Nanobody mutations against the Obg domain of Ehrlichia chaffeensis

The target is the Obg domain of the GTPase Obg from Ehrlichia chaffeensis. Its site consists almost entirely of loops.

Target sequence: MSFIDEAKVYLKAGNGGNGCSSFRREKFIEFGGPDGGNGGNGGNIVFATSNHINTLLYFRYKQHIKAENGNPGSGKKKSGSSGKDIIIKVPIGTQLYDEDGILIADLSSENQKVIVAQGGKGGTGNANYKTSTNRAPRYFTLGEAGEEKYITLKLKII

Starting nanobody: QVQLVESGGGLVQAGGSLRLSCAASGFTFRIKNMGWYRQAPGKQRELVAAIGSGGNTKYADFVEGRFTISRGNAKNTVYLQMNSLSVEDTAVYYCATLARRGGIEVPDYWGQGTQVTVSS

Here is the predicted structure of the unmutated complex.
């Protein structure tokens, strides 16, 4: 049985989906009002403790972790779905450090969960703008990038 | 200071292709949203395509799948691959940085532009 008490991993949380820029088409009106929906949020990367895991061996073979992106918004004010979170199980007593060596989480309790990389916020759809105009919009919204980071996991030893 | 330098414009026959490049400096390119705009004579400057720092893209409706925006973060460069060009694509093409204001992407800094001319 291999015991691994330290591992380095790359995390990429999901990007938010773009907001939609669309307009209703209405009879006798050159352009209808904006009706684009928001993009969904990107998925988070979550670390959770498990009492059934006692090693960081998994991370010898899985060093790049990426969560799902959010989906774009649609017309008719339809929001895009959010990306699914990834939940990574670690032993109780796992500490997480950033690339500068600063402690970012101490997972010392049973049933503990922490978001370690935040998904990007979905873009705003054009249905949310207050300016009333019947012209096609010249503006748009992009989903935000999800967090991207390298971390070091250390399993505490007495 | 922010600097954007476009290249790759020129004269091309209808149905042809061009690849525009925009070399960027004076800011942290990797985290910045970028866009391509164009302006035909007598018309307002309009969005062609945008690309987020995370790689999300947005295209104007008139692009109709013919253009592709991309970015090379190692080279601090944003690209616009333009295929199936028509005379209506004739314009000065501008690279721009994008800033989020009031929840929307708006152009912030501009390059000097590169002329694209499509002959029939």
């Amino acid at each position: 049985m291999s015991f691994i008490d330290e591992a380095k991993v790359y995390l990429k949380a999901g990007n938010g989906g773009n907001g939609c820029s669309s307009f209703r088409r209405e009879k006798f009106i050159e352009f209808g009002g904006p009706d684009g929906g928001n993009g969904g949020n990107g998925g988070n990367i979550v670390f959770a403790t498990s009492n059934h895991i006692n090693t960081l061996l998994y991370f010898r073979y899985k060093q790049h972790i990426k969560a799902e992106n959010g989906n774009p918004g649609s017309g008719k004010k339809k929001s895009g779905s959010s990306g699914k979170d990834i939940i990574i199980k670690v032993p109780i007593g796992t500490q997480l450090y950033d690339e500068d060596g600063i402690l970012i989480a101490d997972l010392s309790s049973e049933n503990q969960k922490v978001i370690v990389a935040q998904g990007g916020k979905g873009g705003t759809g054009n249905a949310n703008y207050k300016t009333s105009t019947n012209r096609a919009p010249r503006y748009f919204t992009l989903g935000e990038a999800g967090e991207e980071k390298y971390i070091t996991l250390k399993l505490k030893i007495i | 200071q922010v600097q954007l330098v476009e290249s790759g414009g020129g004269l091309v026959q209808a149905g042809g292709s061009l690849r525009l490049s925009c070399a960027a400096s004076g800011f942290t390119f990797r985290i910045k949203n970028m866009g391509w705009y164009r302006q035909a004579p007598g018309k307002q400057r309009e969005l062609v395509a945008a690309i987020g720092s995370g790689g999300n893209t947005k295209y104007a409706d008139f692009v109709e799948g013919r253009f592709t925006i991309s970015r090379g973060n190692a080279k601090n460069t944003v690209y616009l691959q333009m295929n199936s060009l028509s005379v209506e694509d004739t314009a000065v093409y501008y690279c721009a940085t994008l800033a989020r204001r009031g929840g929307i992407e708006v152009p912030d800094y501009w390059g000097q532009g590169t002329q694209v001319t499509v002959s029939s």

The site spans target loops N15 to N18 and R138 to A145, plus the helical Y129. Numbering is sequential along each chain and follows no antibody scheme. All structures and outcomes here are computed, not measured. Each trial mutates the incumbent, the best design so far, and is compared with it.

In trial 1, G to L at position 103 is predicted to be strongly unfavorable. This CDR3 glycine hydrogen bonds through its backbone to target Y129. With leucine, the nanobody cannot be placed reliably, so the cause is unclear.

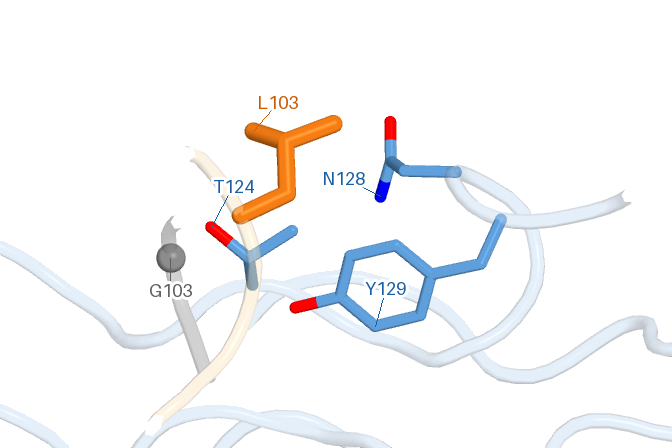
G to L at position 103, with the old side chain gray, the new one orange and target T124, N128 and Y129 blue. Dashes in these pictures mark polar contacts in a single prediction; only those that persist from model to model count as bonds in the text.

For trial 2, E to G at position 105, predicted affinity declines sharply. E105, in CDR3, pairs backbone to backbone with target F140 and lies against F140, T141 and L142. Glycine yields no dependable pose, perhaps because it removes packing and loosens the loop.

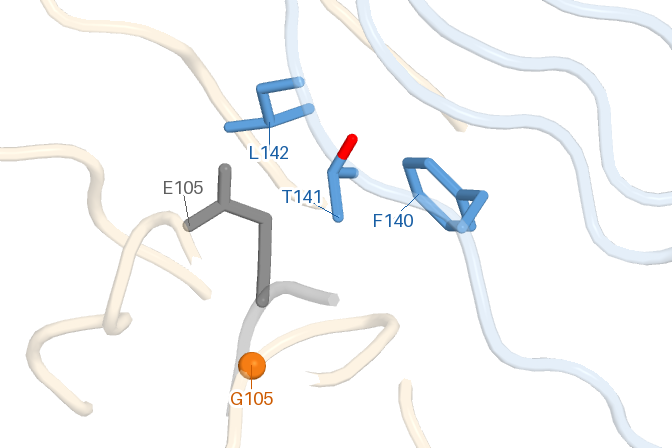
E to G at position 105, with target F140, T141 and L142.

After G to Y at position 103 in trial 3, modelled affinity is much lower. As with leucine, the complex is too uncertain to show what becomes of the bond to target Y129. The starting design remains the incumbent.

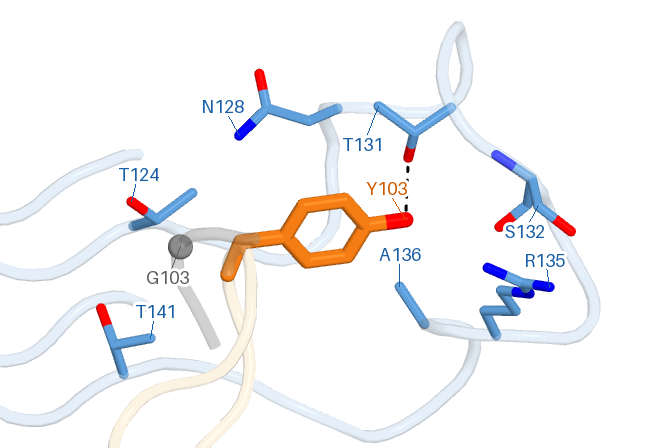
G to Y at position 103, with target residues including T124, N128 and T141.

In trial 4, G to Y at position 54 is computed to be slightly favorable. The CDR2 glycine offers only a backbone hydrogen bond to target N15. Tyrosine rests against target N15, E144 and A145 and bonds to the G16 backbone, plausibly helping by bridging the loops. Binder N56 switches its backbone partner from target G16 to G143, binder D61 gains a salt bridge to target R138, and binder L98 leaves target F140. Y54 is carried forward.

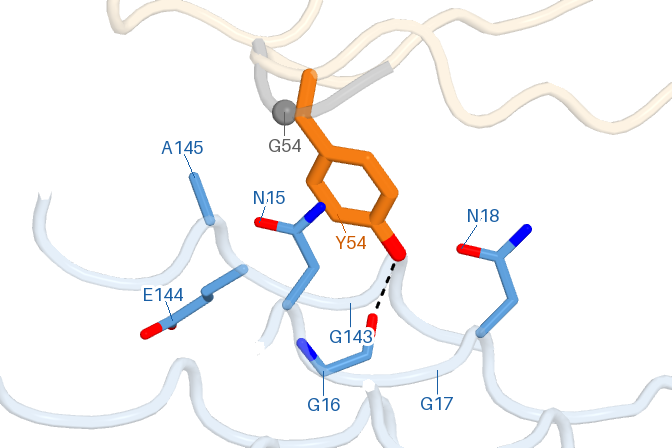
G to Y at position 54, with target residues including N15, G16, E144 and A145.

For trial 5, Y to R at position 54, expected affinity declines steeply. No trustworthy pose emerges, although the acidic target E144 might seem to invite arginine. A flexible, charged chain may be a poor substitute for tyrosine's flat ring and hydroxyl.

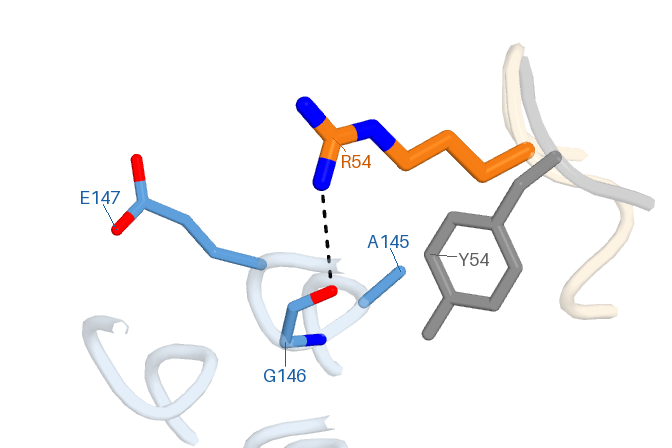
Y to R at position 54, with the old binder overlaid on the new pose beside target A145, G146 and E147.

After E to M at position 105 in trial 6, predicted affinity is about the same. In the incumbent, E105 touches target T141 and hydrogen bonds to the L142 backbone, whereas methionine simply lies against both. Binder K58 gains packing while binder D61 and R100 lose contacts, changes that may cancel. E105 stays.

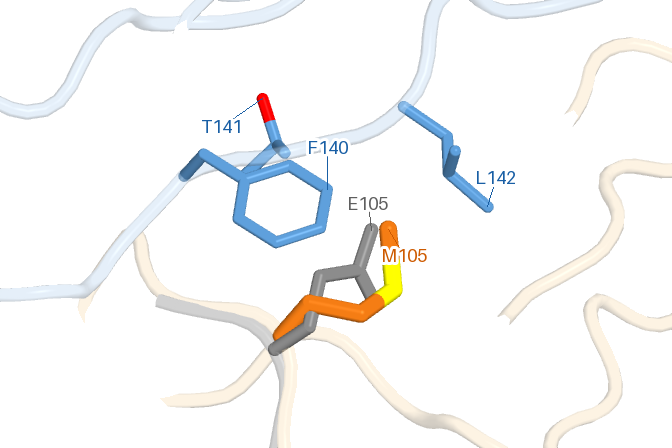
E to M at position 105, with target F140, T141 and L142.

In trial 7, G to L at position 103, now alongside Y54, has essentially no predicted effect. Leucine keeps the backbone bond to target Y129, adds one to T124 and nestles against both, but the links from binder D61 to target R138 and binder R100 to target L142 disappear. The mutation is not kept. Its contrast with trial 1 shows that tolerance in CDR3 can depend on a CDR2 residue, possibly because Y54 steadies the pose.

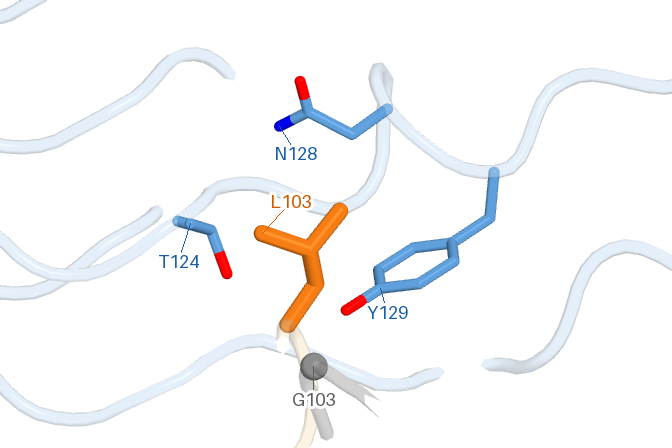
G to L at position 103, with target T124, N128 and Y129.

For trial 8, N to T at position 56, computed affinity declines greatly. N56, in CDR2, hydrogen bonds to target N18 and the G143 backbone. The variant has no reliable placement, and the shorter, branched threonine may be unable to reach both loops.

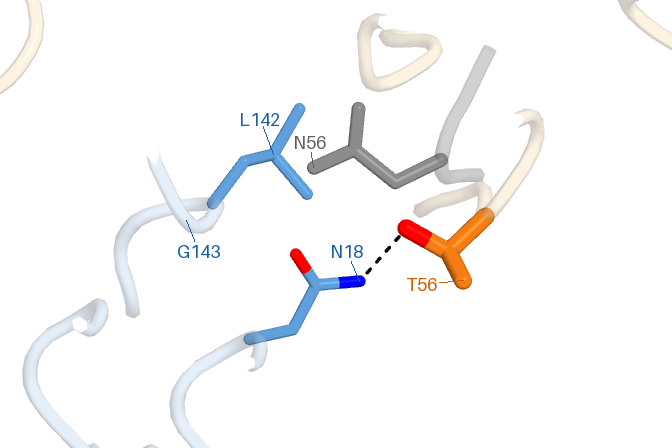
N to T at position 56, with target N18, L142 and G143.

After Y to H at position 54 in trial 9, expected affinity is far lower, and the pose is uncertain. Histidine is aromatic but smaller, so it may miss tyrosine's bond to target G16 and its fit against N15, E144 and A145. Size alone cannot explain this, since glycine is tolerated here.

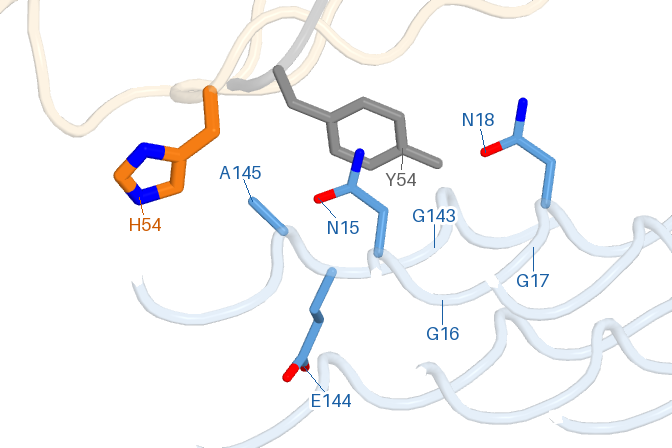
Y to H at position 54, with target residues including N15, G16, E144 and A145.

In trial 10, K to V at position 58 is predicted to be roughly neutral. Either CDR2 side chain leans on target F140, suggesting that nonpolar contact matters more here than charge. K58 stays.

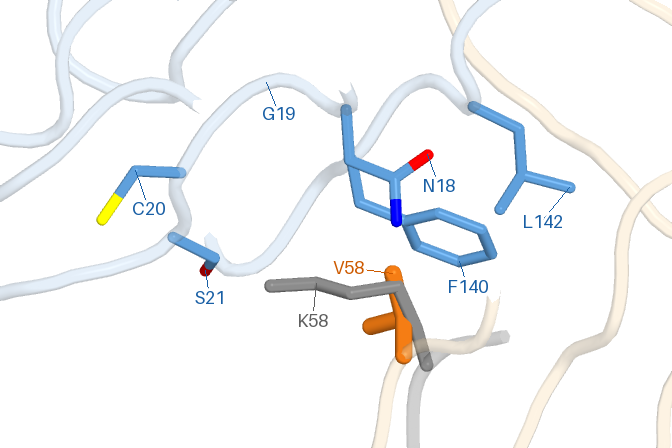
K to V at position 58, with target residues including N18, F140 and L142.

For trial 11, I to V at position 104, modelled affinity holds steady. The smaller CDR3 side chain still meets target Y129 and Y139. Elsewhere, new bonds to target R135 and S21 may offset those lost to R138 and L142. I104 stays.

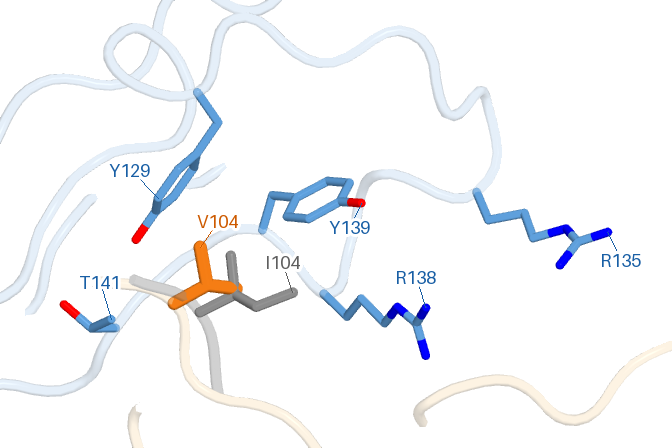
I to V at position 104, with target residues including Y129 and Y139.

After E to D at position 105 in trial 12, predicted affinity is higher. Aspartate keeps the hydrogen bond to the target L142 backbone, shifts its packing from T141 to F140 and pairs with the F140 backbone. Binder G103 gains a backbone bond to target T141, though binder D61 loses its salt bridge. The shorter acid may let CDR3 sit closer to the target loop. This variant becomes the incumbent.

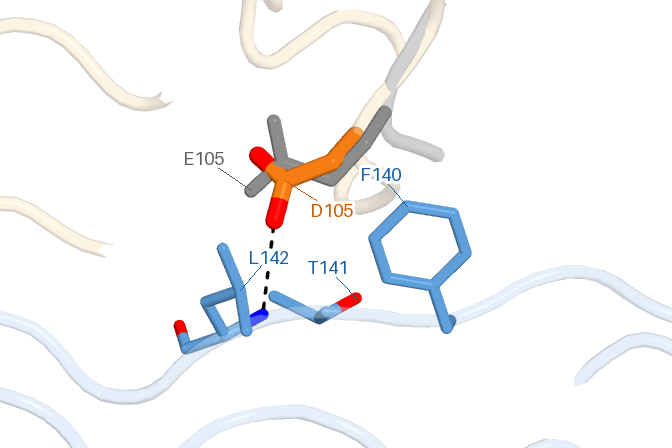
E to D at position 105, with target F140, T141 and L142.

In trial 13, N to L at position 33 is computed to be favorable. The CDR1 asparagine rests on target L142, which leucine only grazes, so direct contact does not explain the gain. Elsewhere, binder K58 gains a bond to the target F140 backbone and contact with L142, and binder D61 meets target R138. Binder L47 and A50 leave target F140, and binder T57 loses its bond to target N18. L33 is carried forward.

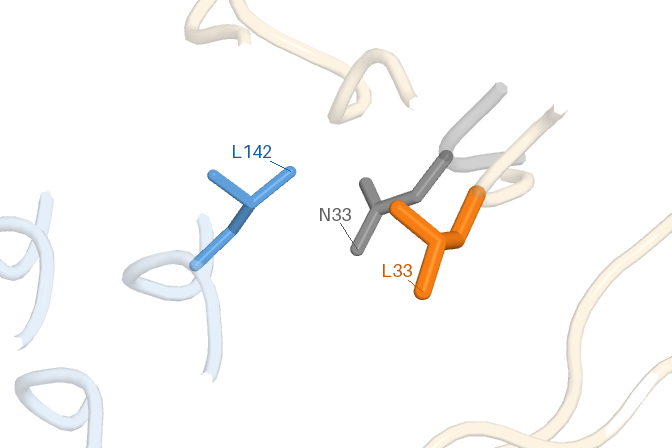
N to L at position 33, with target L142.

For trial 14, R to I at position 100, expected affinity declines. The CDR3 arginine lies along target T141, bonds to the L142 backbone and forms a salt bridge with E144. Isoleucine, short and nonpolar, makes no lasting contact. New contacts from binder T57 and D105 apparently fail to compensate, and R100 stays.

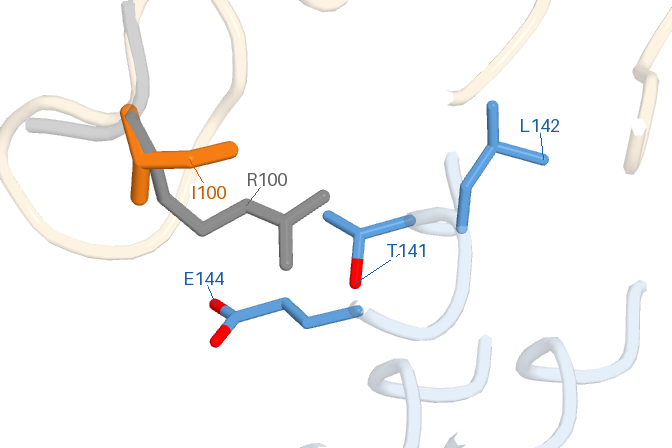
R to I at position 100, with target T141, L142 and E144.

The best design overall combines G to Y at position 54, E to D at position 105 and N to L at position 33. It has a confidently modelled interface and is predicted to be far better than the start.

Final nanobody: QVQLVESGGGLVQAGGSLRLSCAASGFTFRIKLMGWYRQAPGKQRELVAAIGSYGNTKYADFVEGRFTISRGNAKNTVYLQMNSLSVEDTAVYYCATLARRGGIDVPDYWGQGTQVTVSS

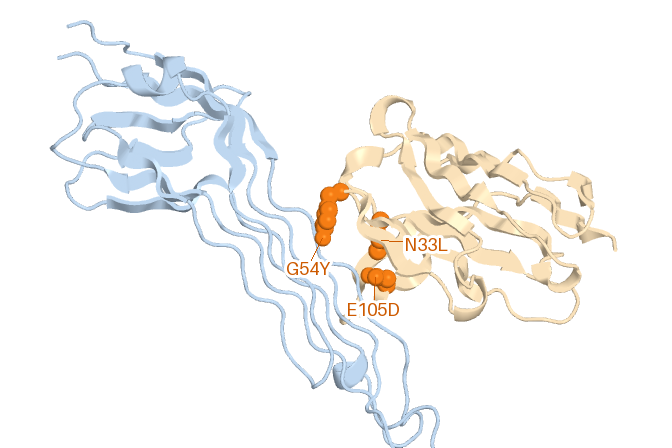
The final complex, with the target pale blue, the binder pale orange and the mutated side chains as orange spheres.

The predictions favor a binder that spans both target loops and hydrogen bonds to their backbones. In CDR2, that means tyrosine at 54 and asparagine at 56, with a side chain at 58 that can cover target F140. In CDR3, they favor arginine at 100 facing target E144, a branched hydrophobic residue at 104 against target Y129 and Y139, and a short acid at 105, whose backbone bonds to target Y139 in the final model. Framework D61 pairs with target R138, though that link appears dispensable, and leucine at binder position 33 seems to help indirectly.

In the binder, the predictions argue against arginine or histidine at 54, threonine at 56, isoleucine at 100 and glycine at 105. Glycine is the safer choice at 103, where bulkier residues are costly in the starting design and leucine is merely tolerated alongside Y54.